# Reshaping a nanobody against ApaG

The nanobody covered a stretch of β-strands and neighbouring loops on ApaG, a bacterial Co2+/Mg2+ efflux protein. Valines and a phenylalanine offered nonpolar surface there, alongside charged side chains and exposed backbone. All structures and binding effects described here were computed, and experiments might show something different.

Target sequence: MSSSDSDKPSTVPDAMAIHVRPEYAAEHSDPAAWRYVFVYHITIENVGTETAQLFWRHWLIHDPVAGDQEVEGAGVVGQSPVLRPGDSHRYNSFCVLRGPTGHMEGFYHFRRQDGSVFRASIPRFHFNAPPEAVGMLFN

Starting nanobody: QVQLVETGGGLVQPGGSLRLSCTASGFDFILYDMTWYRQAPGKQRELVAVIGPFGLNANYTDSVRGRFTISRDNTKNMVYLQMNSLKPEDTAVYYCNVDGRGSWGQGTQVTVSS

Predicted structure:
Amino acid sequence: MSSSDSDKPSTVPDAMAIHVRPEYAAEHSDPAAWRYVFVYHITIENVGTETAQLFWRHWLIHDPVAGDQEVEGAGVVGQSPVLRPGDSHRYNSFCVLRGPTGHMEGFYHFRRQDGSVFRASIPRFHFNAPPEAVGMLFN
Amino acid sequence: QVQLVETGGGLVQPGGSLRLSCTASGFDFILYDMTWYRQAPGKQRELVAVIGPFGLNANYTDSVRGRFTISRDNTKNMVYLQMNSLKPEDTAVYYCNVDGRGSWGQGTQVTVSS
Repeated sequence: MSSSDSDKPSTVPDAMAIHVRPEYAAEHSDPAAWRYVFVYHITIENVGTETAQLFWRHWLIHDPVAGDQEVEGAGVVGQSPVLRPGDSHRYNSFCVLRGPTGHMEGFYHFRRQDGSVFRASIPRFHFNAPPEAVGMLFN
Repeated sequence: QVQLVETGGGLVQPGGSLRLSCTASGFDFILYDMTWYRQAPGKQRELVAVIGPFGLNANYTDSVRGRFTISRDNTKNMVYLQMNSLKPEDTAVYYCNVDGRGSWGQGTQVTVSS
């Protein structure tokens, strides 16, 4: 156990690089029933200098039809990855909206080996159903 | 008012199988990941399995991987846990939960004993 603790707990969001690729899941969607399903693919890379474990997620979801939702819980899809500098963790998950557009954003919470915690911001990303799905609602 | 009702527990011999069910109400079920947790006597509640919408994104704690299968039926607002190859270590009260929410049902007791 190292006694060097010069990096006190901080909220520096750029210690983790978070990349999100959302896409519309037409096969699971039903616009006539106000159901728009999106998959989002996430890559979390430790671009910092310290090992940390993802242990909590917090999502803010904006659905202009259904209103705002908050979702939070332990880990991501049942996992709490330990990321050494340079390590990446990839996963995907789904978001169901009542409208054809919306967005998500939030935070991952990480714990360092010394027990200190920090948050990594998940930048807002947008969901957009393709024009043909929206056009079907017009008809 | 989130309500979760677990059923399907019971007494089973090692190597046996059980299927747990959870009926969920009071929220828009399709929007949430659903989880199973368990709590053995004197131990903390632990995650067992998680499933996303439509059953496309299931995951498990290492001790049950390959033996347990989580599934859901969004038309009935139900979550299932198929438990095969049961071991005495699986003895616990099993709870379903809306991922990250603080509402818990009564749970269902699973006892694996000869």

Residues are numbered sequentially along each chain, without an antibody numbering scheme. At the start, the nanobody's CDR1 loop met target Q69, V71, V96 and R98. CDR2 covered H28, V37, V77, F94 and V96, while CDR3 reached R57 and E72. Each design was built on, and compared with, the best so far, called the baseline.

## G52→E

Computed binding went down with G52→E in CDR2. The glycine had made no steady contact with the target, and the variant could not be placed reliably. Glutamate added bulk and charge that this version of the loop may have accommodated poorly, but the contacts did not establish a cause.

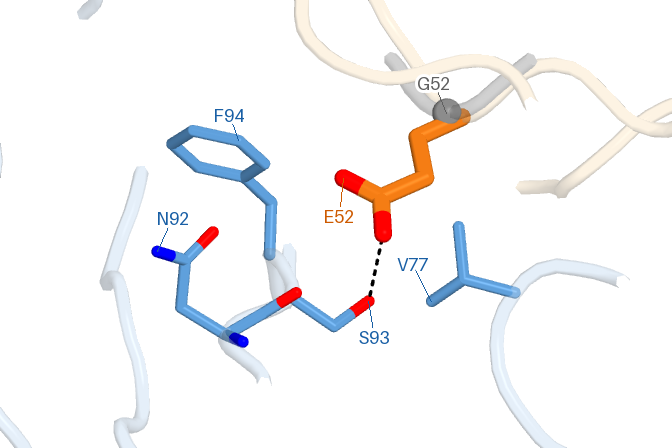
G52→E, with the old residue in gray, the new one in orange, and target V77, N92, S93 and F94 in blue. Only one of the repeated predictions is pictured each time, with dashes for its possible hydrogen bonds; the discussion ignores those that don't recur across predictions.

## L31→T

The CDR1 substitution L31→T lowered computed binding. Leucine had rested against target V96, and no dependable complex emerged with threonine. Being shorter and partly polar, threonine probably covered that valine less well.

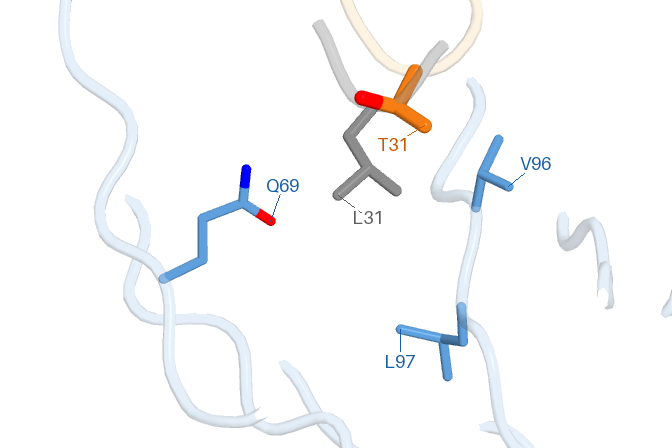
L31→T beside target Q69, V96 and L97.

## N57→Q

With N57→Q in CDR2, computed binding fell. Asparagine had touched target V77 and F94 while hydrogen-bonding to the backbone of N92. Glutamine carries the same amide one carbon farther out, which may have spoiled that fit, although its placement was uncertain.

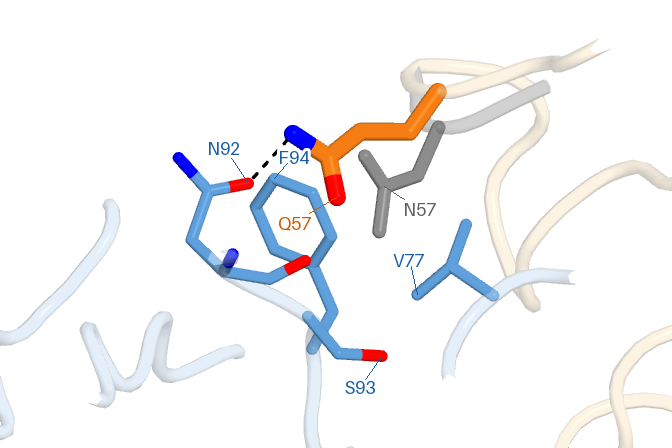
N57→Q with target V77, N92, S93 and F94.

## L31→M/P53→D/F54→Y/R101→Y

Changing all three CDRs through L31→M/P53→D/F54→Y/R101→Y sent computed binding down. Binder L31, P53 and F54 had all leaned on target V96, with F54 also reaching V37, whereas R101 had only grazed the strand from Q69 to E72. The new binding arrangement was unresolved. Added polarity around V96 was a plausible cost, but no single substitution could be blamed.

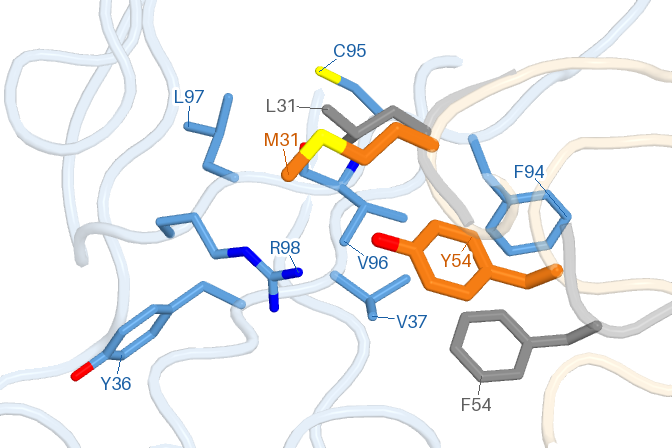
F54→Y and L31→M, laid onto the earlier design's pose, near target V37, F94, V96 and R98.

## D99→Q

D99→Q in CDR3 reduced computed binding. Aspartate had formed a salt bridge with target R57. Neutral glutamine can make hydrogen bonds but cannot offset arginine's charge, a likely reason why this design had no clear position on the target.

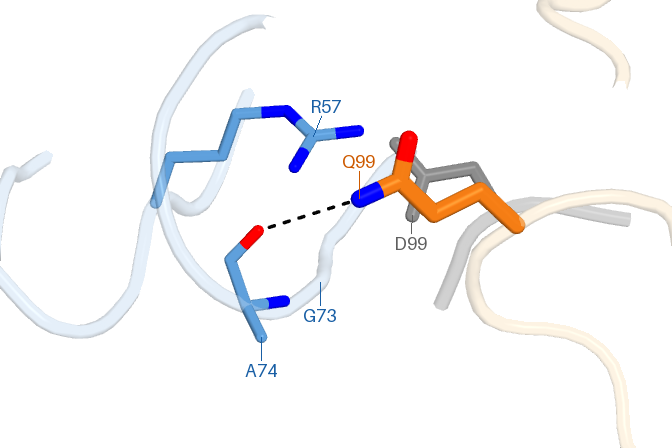
D99→Q alongside target R57, G73 and A74.

## P53→D

Computed binding dropped when the CDR2 substitution P53→D was made alone. Proline had sat against target V96, and the aspartate variant gave no trustworthy complex. Proline's ring both restrains a loop and supplies nonpolar surface, so a carboxylate may have been a poor replacement in either role.

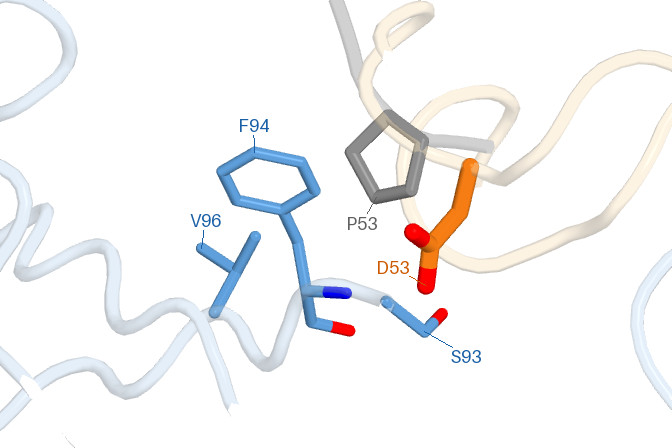
P53→D near target S93, F94 and V96.

## L56→Y

The design carrying L56→Y in CDR2 lost computed binding. Leucine had nestled against target H28, in a helix, and F94, on a strand. Tyrosine's contacts could not be assigned. Aromatic neighbours can suit another ring, but this one may have been too long and rigid for the space.

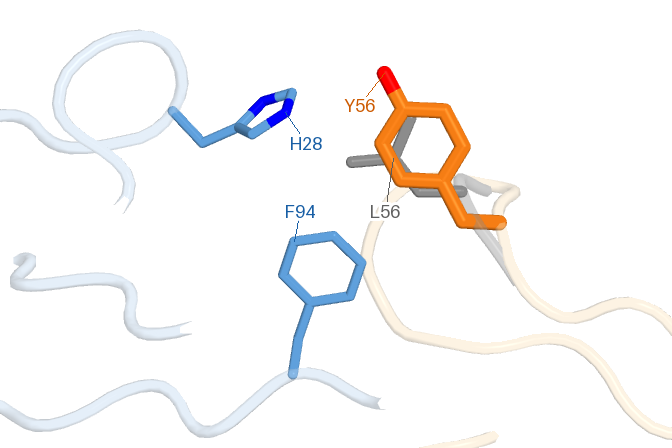
L56→Y with target H28 and F94.

## G100→D

After G100→D in CDR3, computed binding went down. Glycine's backbone had hydrogen-bonded to the backbone of target E72, and the variant's placement was unclear. Bringing a negative charge toward a strand bearing E70 and E72 may have caused repulsion.

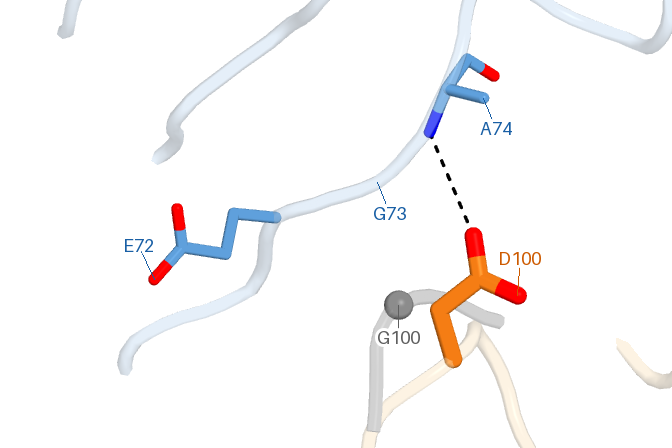
G100→D beside target E72, G73 and A74.

## L31→Y/Y32→W/L56→I/N59→A

Together, L31→Y/Y32→W/L56→I/N59→A lowered computed binding. In CDR1, L31 had met target V96, while Y32 had touched V71 and hydrogen-bonded to Q69. In CDR2, L56 had contacted target H28 and F94, and N59 had hydrogen-bonded to the backbone of V77. Larger rings, altered branching or the missing amide could each have mattered, and no reliable structure was available to suggest which. The starting nanobody remained the baseline.

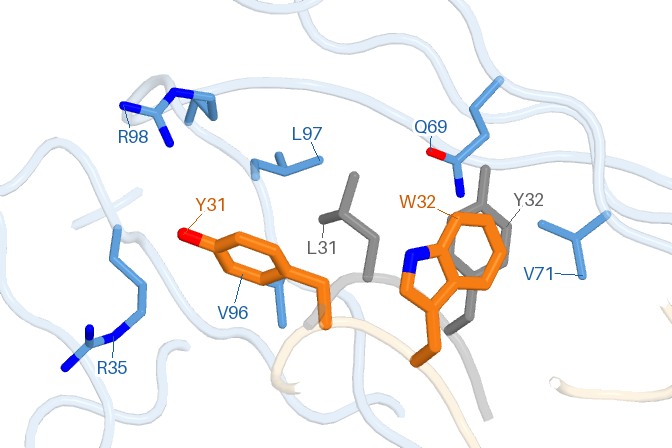
L31→Y and Y32→W among target R35, Q69, V71, V96 and R98.

## Y32→F/G52→E/F54→L/D99→E

Computed binding went up with Y32→F/G52→E/F54→L/D99→E, and this design became the baseline. In CDR1, F32 lacked the hydroxyl for a hydrogen bond to target Q69 but lay against both Q69 and V71. In CDR2, E52 gained a hydrogen bond to target S93, and L54 met R35 where phenylalanine had met V37 and V96. In CDR3, E99 preserved the salt bridge to target R57 with a longer side chain. Elsewhere, binder I30 gained contact with target R98, and binder N57 lost its bond to the N92 backbone.

No substitution could take sole credit. G52→E had lowered computed binding alone, so either its effect depended on its neighbours or the other changes outweighed its cost.

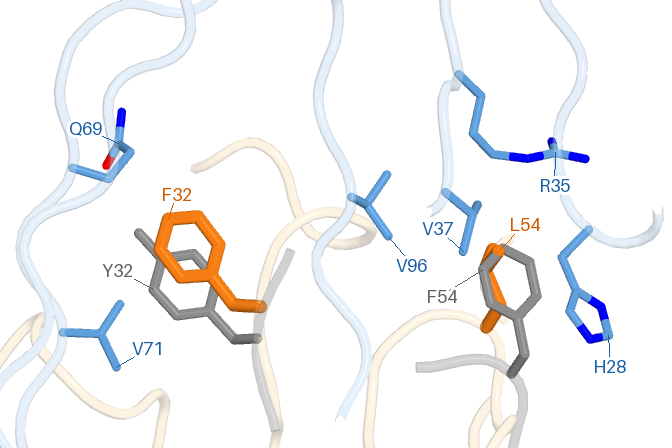
F54→L and Y32→F with target H28, R35, V37, Q69, V71 and V96.

## G102→R

G102→R in CDR3 drove computed binding sharply down. The glycine had no stable target partner, and the arginine design could not be positioned with confidence, so contacts did not explain the loss. The loop may have needed glycine's small size or backbone freedom here.

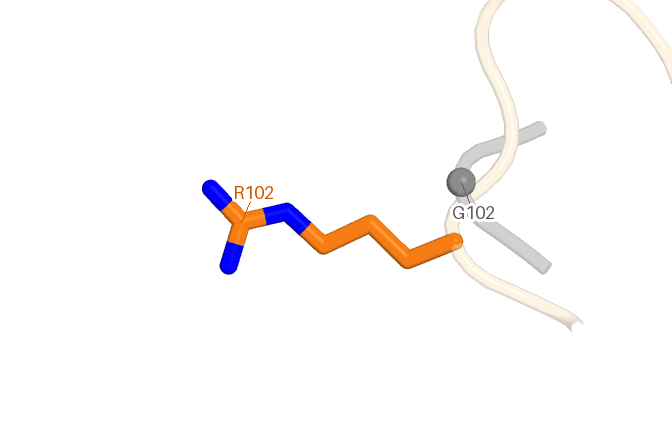
G102→R, with no target residue close enough to be drawn.

## I30→P

A large fall in computed binding followed I30→P in CDR1. Isoleucine had lain against target R35 and R98, whose side chains offer nonpolar stems beneath their charged tips. Proline's shorter reach or constrained backbone may have disrupted that contact, though the resulting complex was too uncertain to tell.

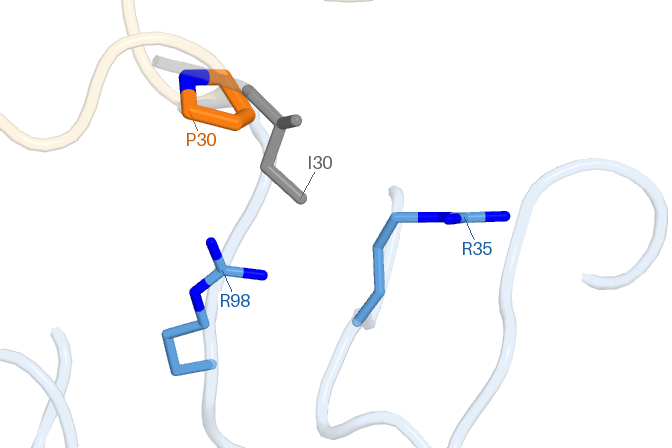
I30→P near target R35 and R98.

## I30→M/F32→W/E52→Y/E99→A

With I30→M/F32→W/E52→Y/E99→A, spread across the CDRs, computed binding plunged. In the baseline, I30 had met target R35 and R98, F32 had met Q69 and V71, and E52 had hydrogen-bonded to S93. No credible arrangement emerged for the variant. Alanine could not keep E99's salt bridge to target R57, a likely cost that could not be separated from the other changes.

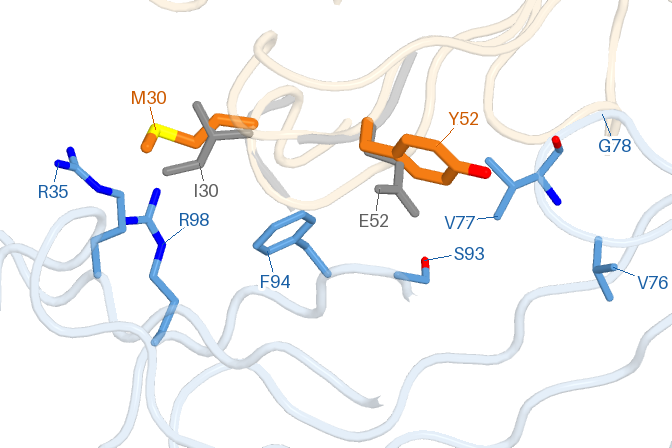
E52→Y and I30→M, laid onto the earlier design's pose, near target R35, V77, S93, F94 and R98.

## I30→Q

Computed binding went far down with I30→Q in CDR1. What replaced isoleucine's contacts with target R35 and R98 was unresolved. Although glutamine can hydrogen-bond to arginine, this result and the proline result suggested that isoleucine's branched, nonpolar shape suited the site better.

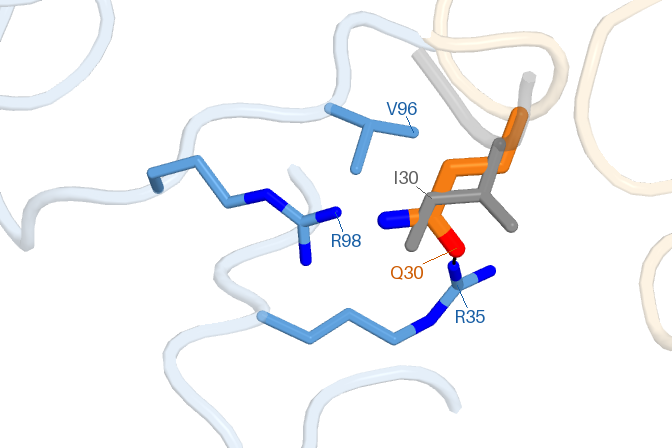
I30→Q beside target R35, V96 and R98.

## G100→V

The CDR3 substitution G100→V raised computed binding greatly and was carried forward. Glycine's backbone hydrogen bond to target E72 disappeared, and valine only brushed E70. However, neighbouring binder E99 now lay against E72 and formed its own backbone-to-backbone bond with it, while binder R101 lost a hydrogen bond to target Q69.

Valine favours an extended backbone, so it may have helped by realigning the loop along the target strand, without the charge that aspartate had brought. The benefit seemed to lie next door to the substituted residue.

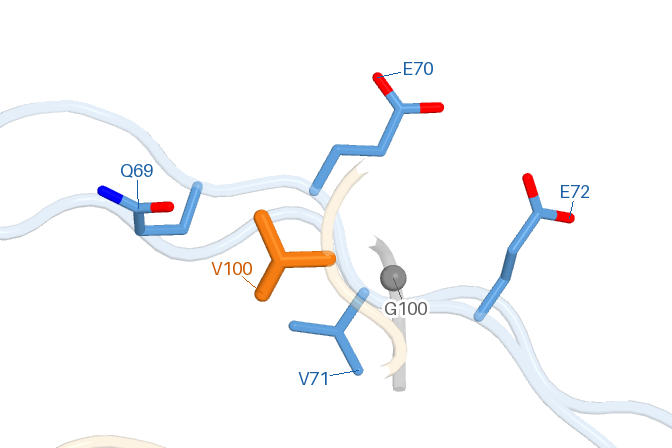
G100→V alongside target Q69, E70, V71 and E72.

## P53→R

Computed binding fell steeply with P53→R in CDR2. Where proline had touched target V96, arginine reached F94, C95 and V96 and hydrogen-bonded to the F94 backbone. Binder E52 also gained contact with target F94, and L54 with H28 and V37.

In CDR1, however, I30 lost target R35 and R98, and D33 lost a salt bridge to target R57. The richer local contacts may have come at the price of loop rigidity and fit elsewhere.

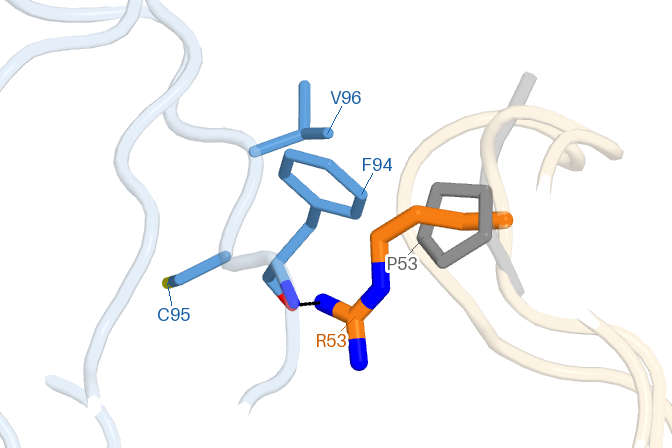
P53→R with target F94, C95 and V96.

## D33→Q

D33→Q in CDR1 moved computed binding up and joined the baseline. Aspartate's salt bridge with target R57 gave way to a glancing contact, while binder V50 gained contact with target G78 and L54 with V96. Since binder E99 still paired with R57, a second acid may have been dispensable, and removing it perhaps let CDR2 settle closer.

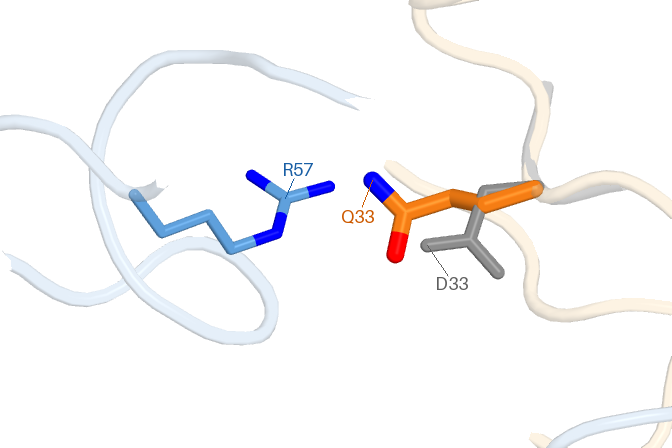
D33→Q beside target R57.

## I30→F/L54→I/N59→D/V100→L

The combination I30→F/L54→I/N59→D/V100→L brought computed binding down by a wide margin. In CDR1, F30 kept target R35 but lost R98. In CDR2, I54 kept target V96 but lost R35, and D59 still touched V77 but traded the hydrogen bond to its backbone for one to Q79. L100 in CDR3 only skimmed the target, and binder V50 lost G78. These scattered losses probably added up, though none was isolated.

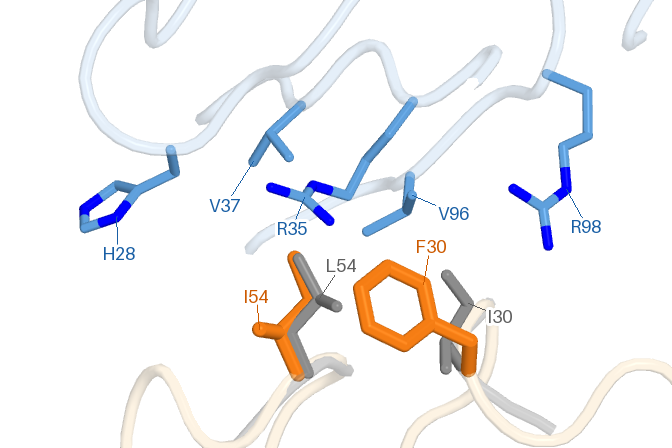
L54→I and I30→F among target H28, R35, V37, V96 and R98.

## The best design

The best design carried Y32→F/D33→Q/G52→E/F54→L/D99→E/G100→V. Its computed binding was far above that of the starting nanobody, and its interface was predicted with confidence.

Final nanobody: QVQLVETGGGLVQPGGSLRLSCTASGFDFILFQMTWYRQAPGKQRELVAVIEPLGLNANYTDSVRGRFTISRDNTKNMVYLQMNSLKPEDTAVYYCNVEVRGSWGQGTQVTVSS

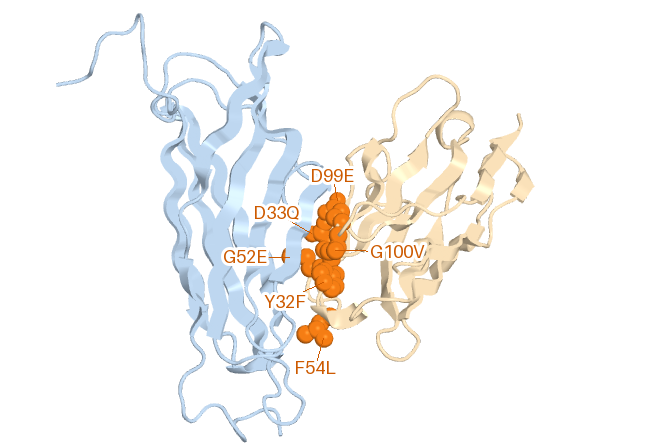
The whole final complex, with the target in pale blue, the binder in pale orange and side chains that differ from the start as orange spheres.

## What ApaG wants from a binder

The predictions favoured moderately sized nonpolar side chains over much of the site. Binder L31, P53 and L54 gathered around target V96, L56 met H28 and F94, F32 covered Q69 and V71, and I30 lay against R35 and R98. Binder V50 and framework L47, neither of them varied, covered the target loop at V77 and G78.

The favoured polar contacts were specific. Acids at binder positions 28 and 99 paired with target R98 and R57, respectively, while binder E52 hydrogen-bonded to S93 and N59 to the V77 backbone. Neutral glutamine was preferred to aspartate at binder position 33, and valine at 100 accompanied a backbone bond between E99 and target E72.

The predictions argued against charge at binder position 53, an acid at 100, a neutral residue at 99, and arginine in place of G102. They also disfavoured the tested replacements for I30, L31, L56 and N57. Overall, they rewarded a fit shared across all three CDRs more than extra contacts at any one spot.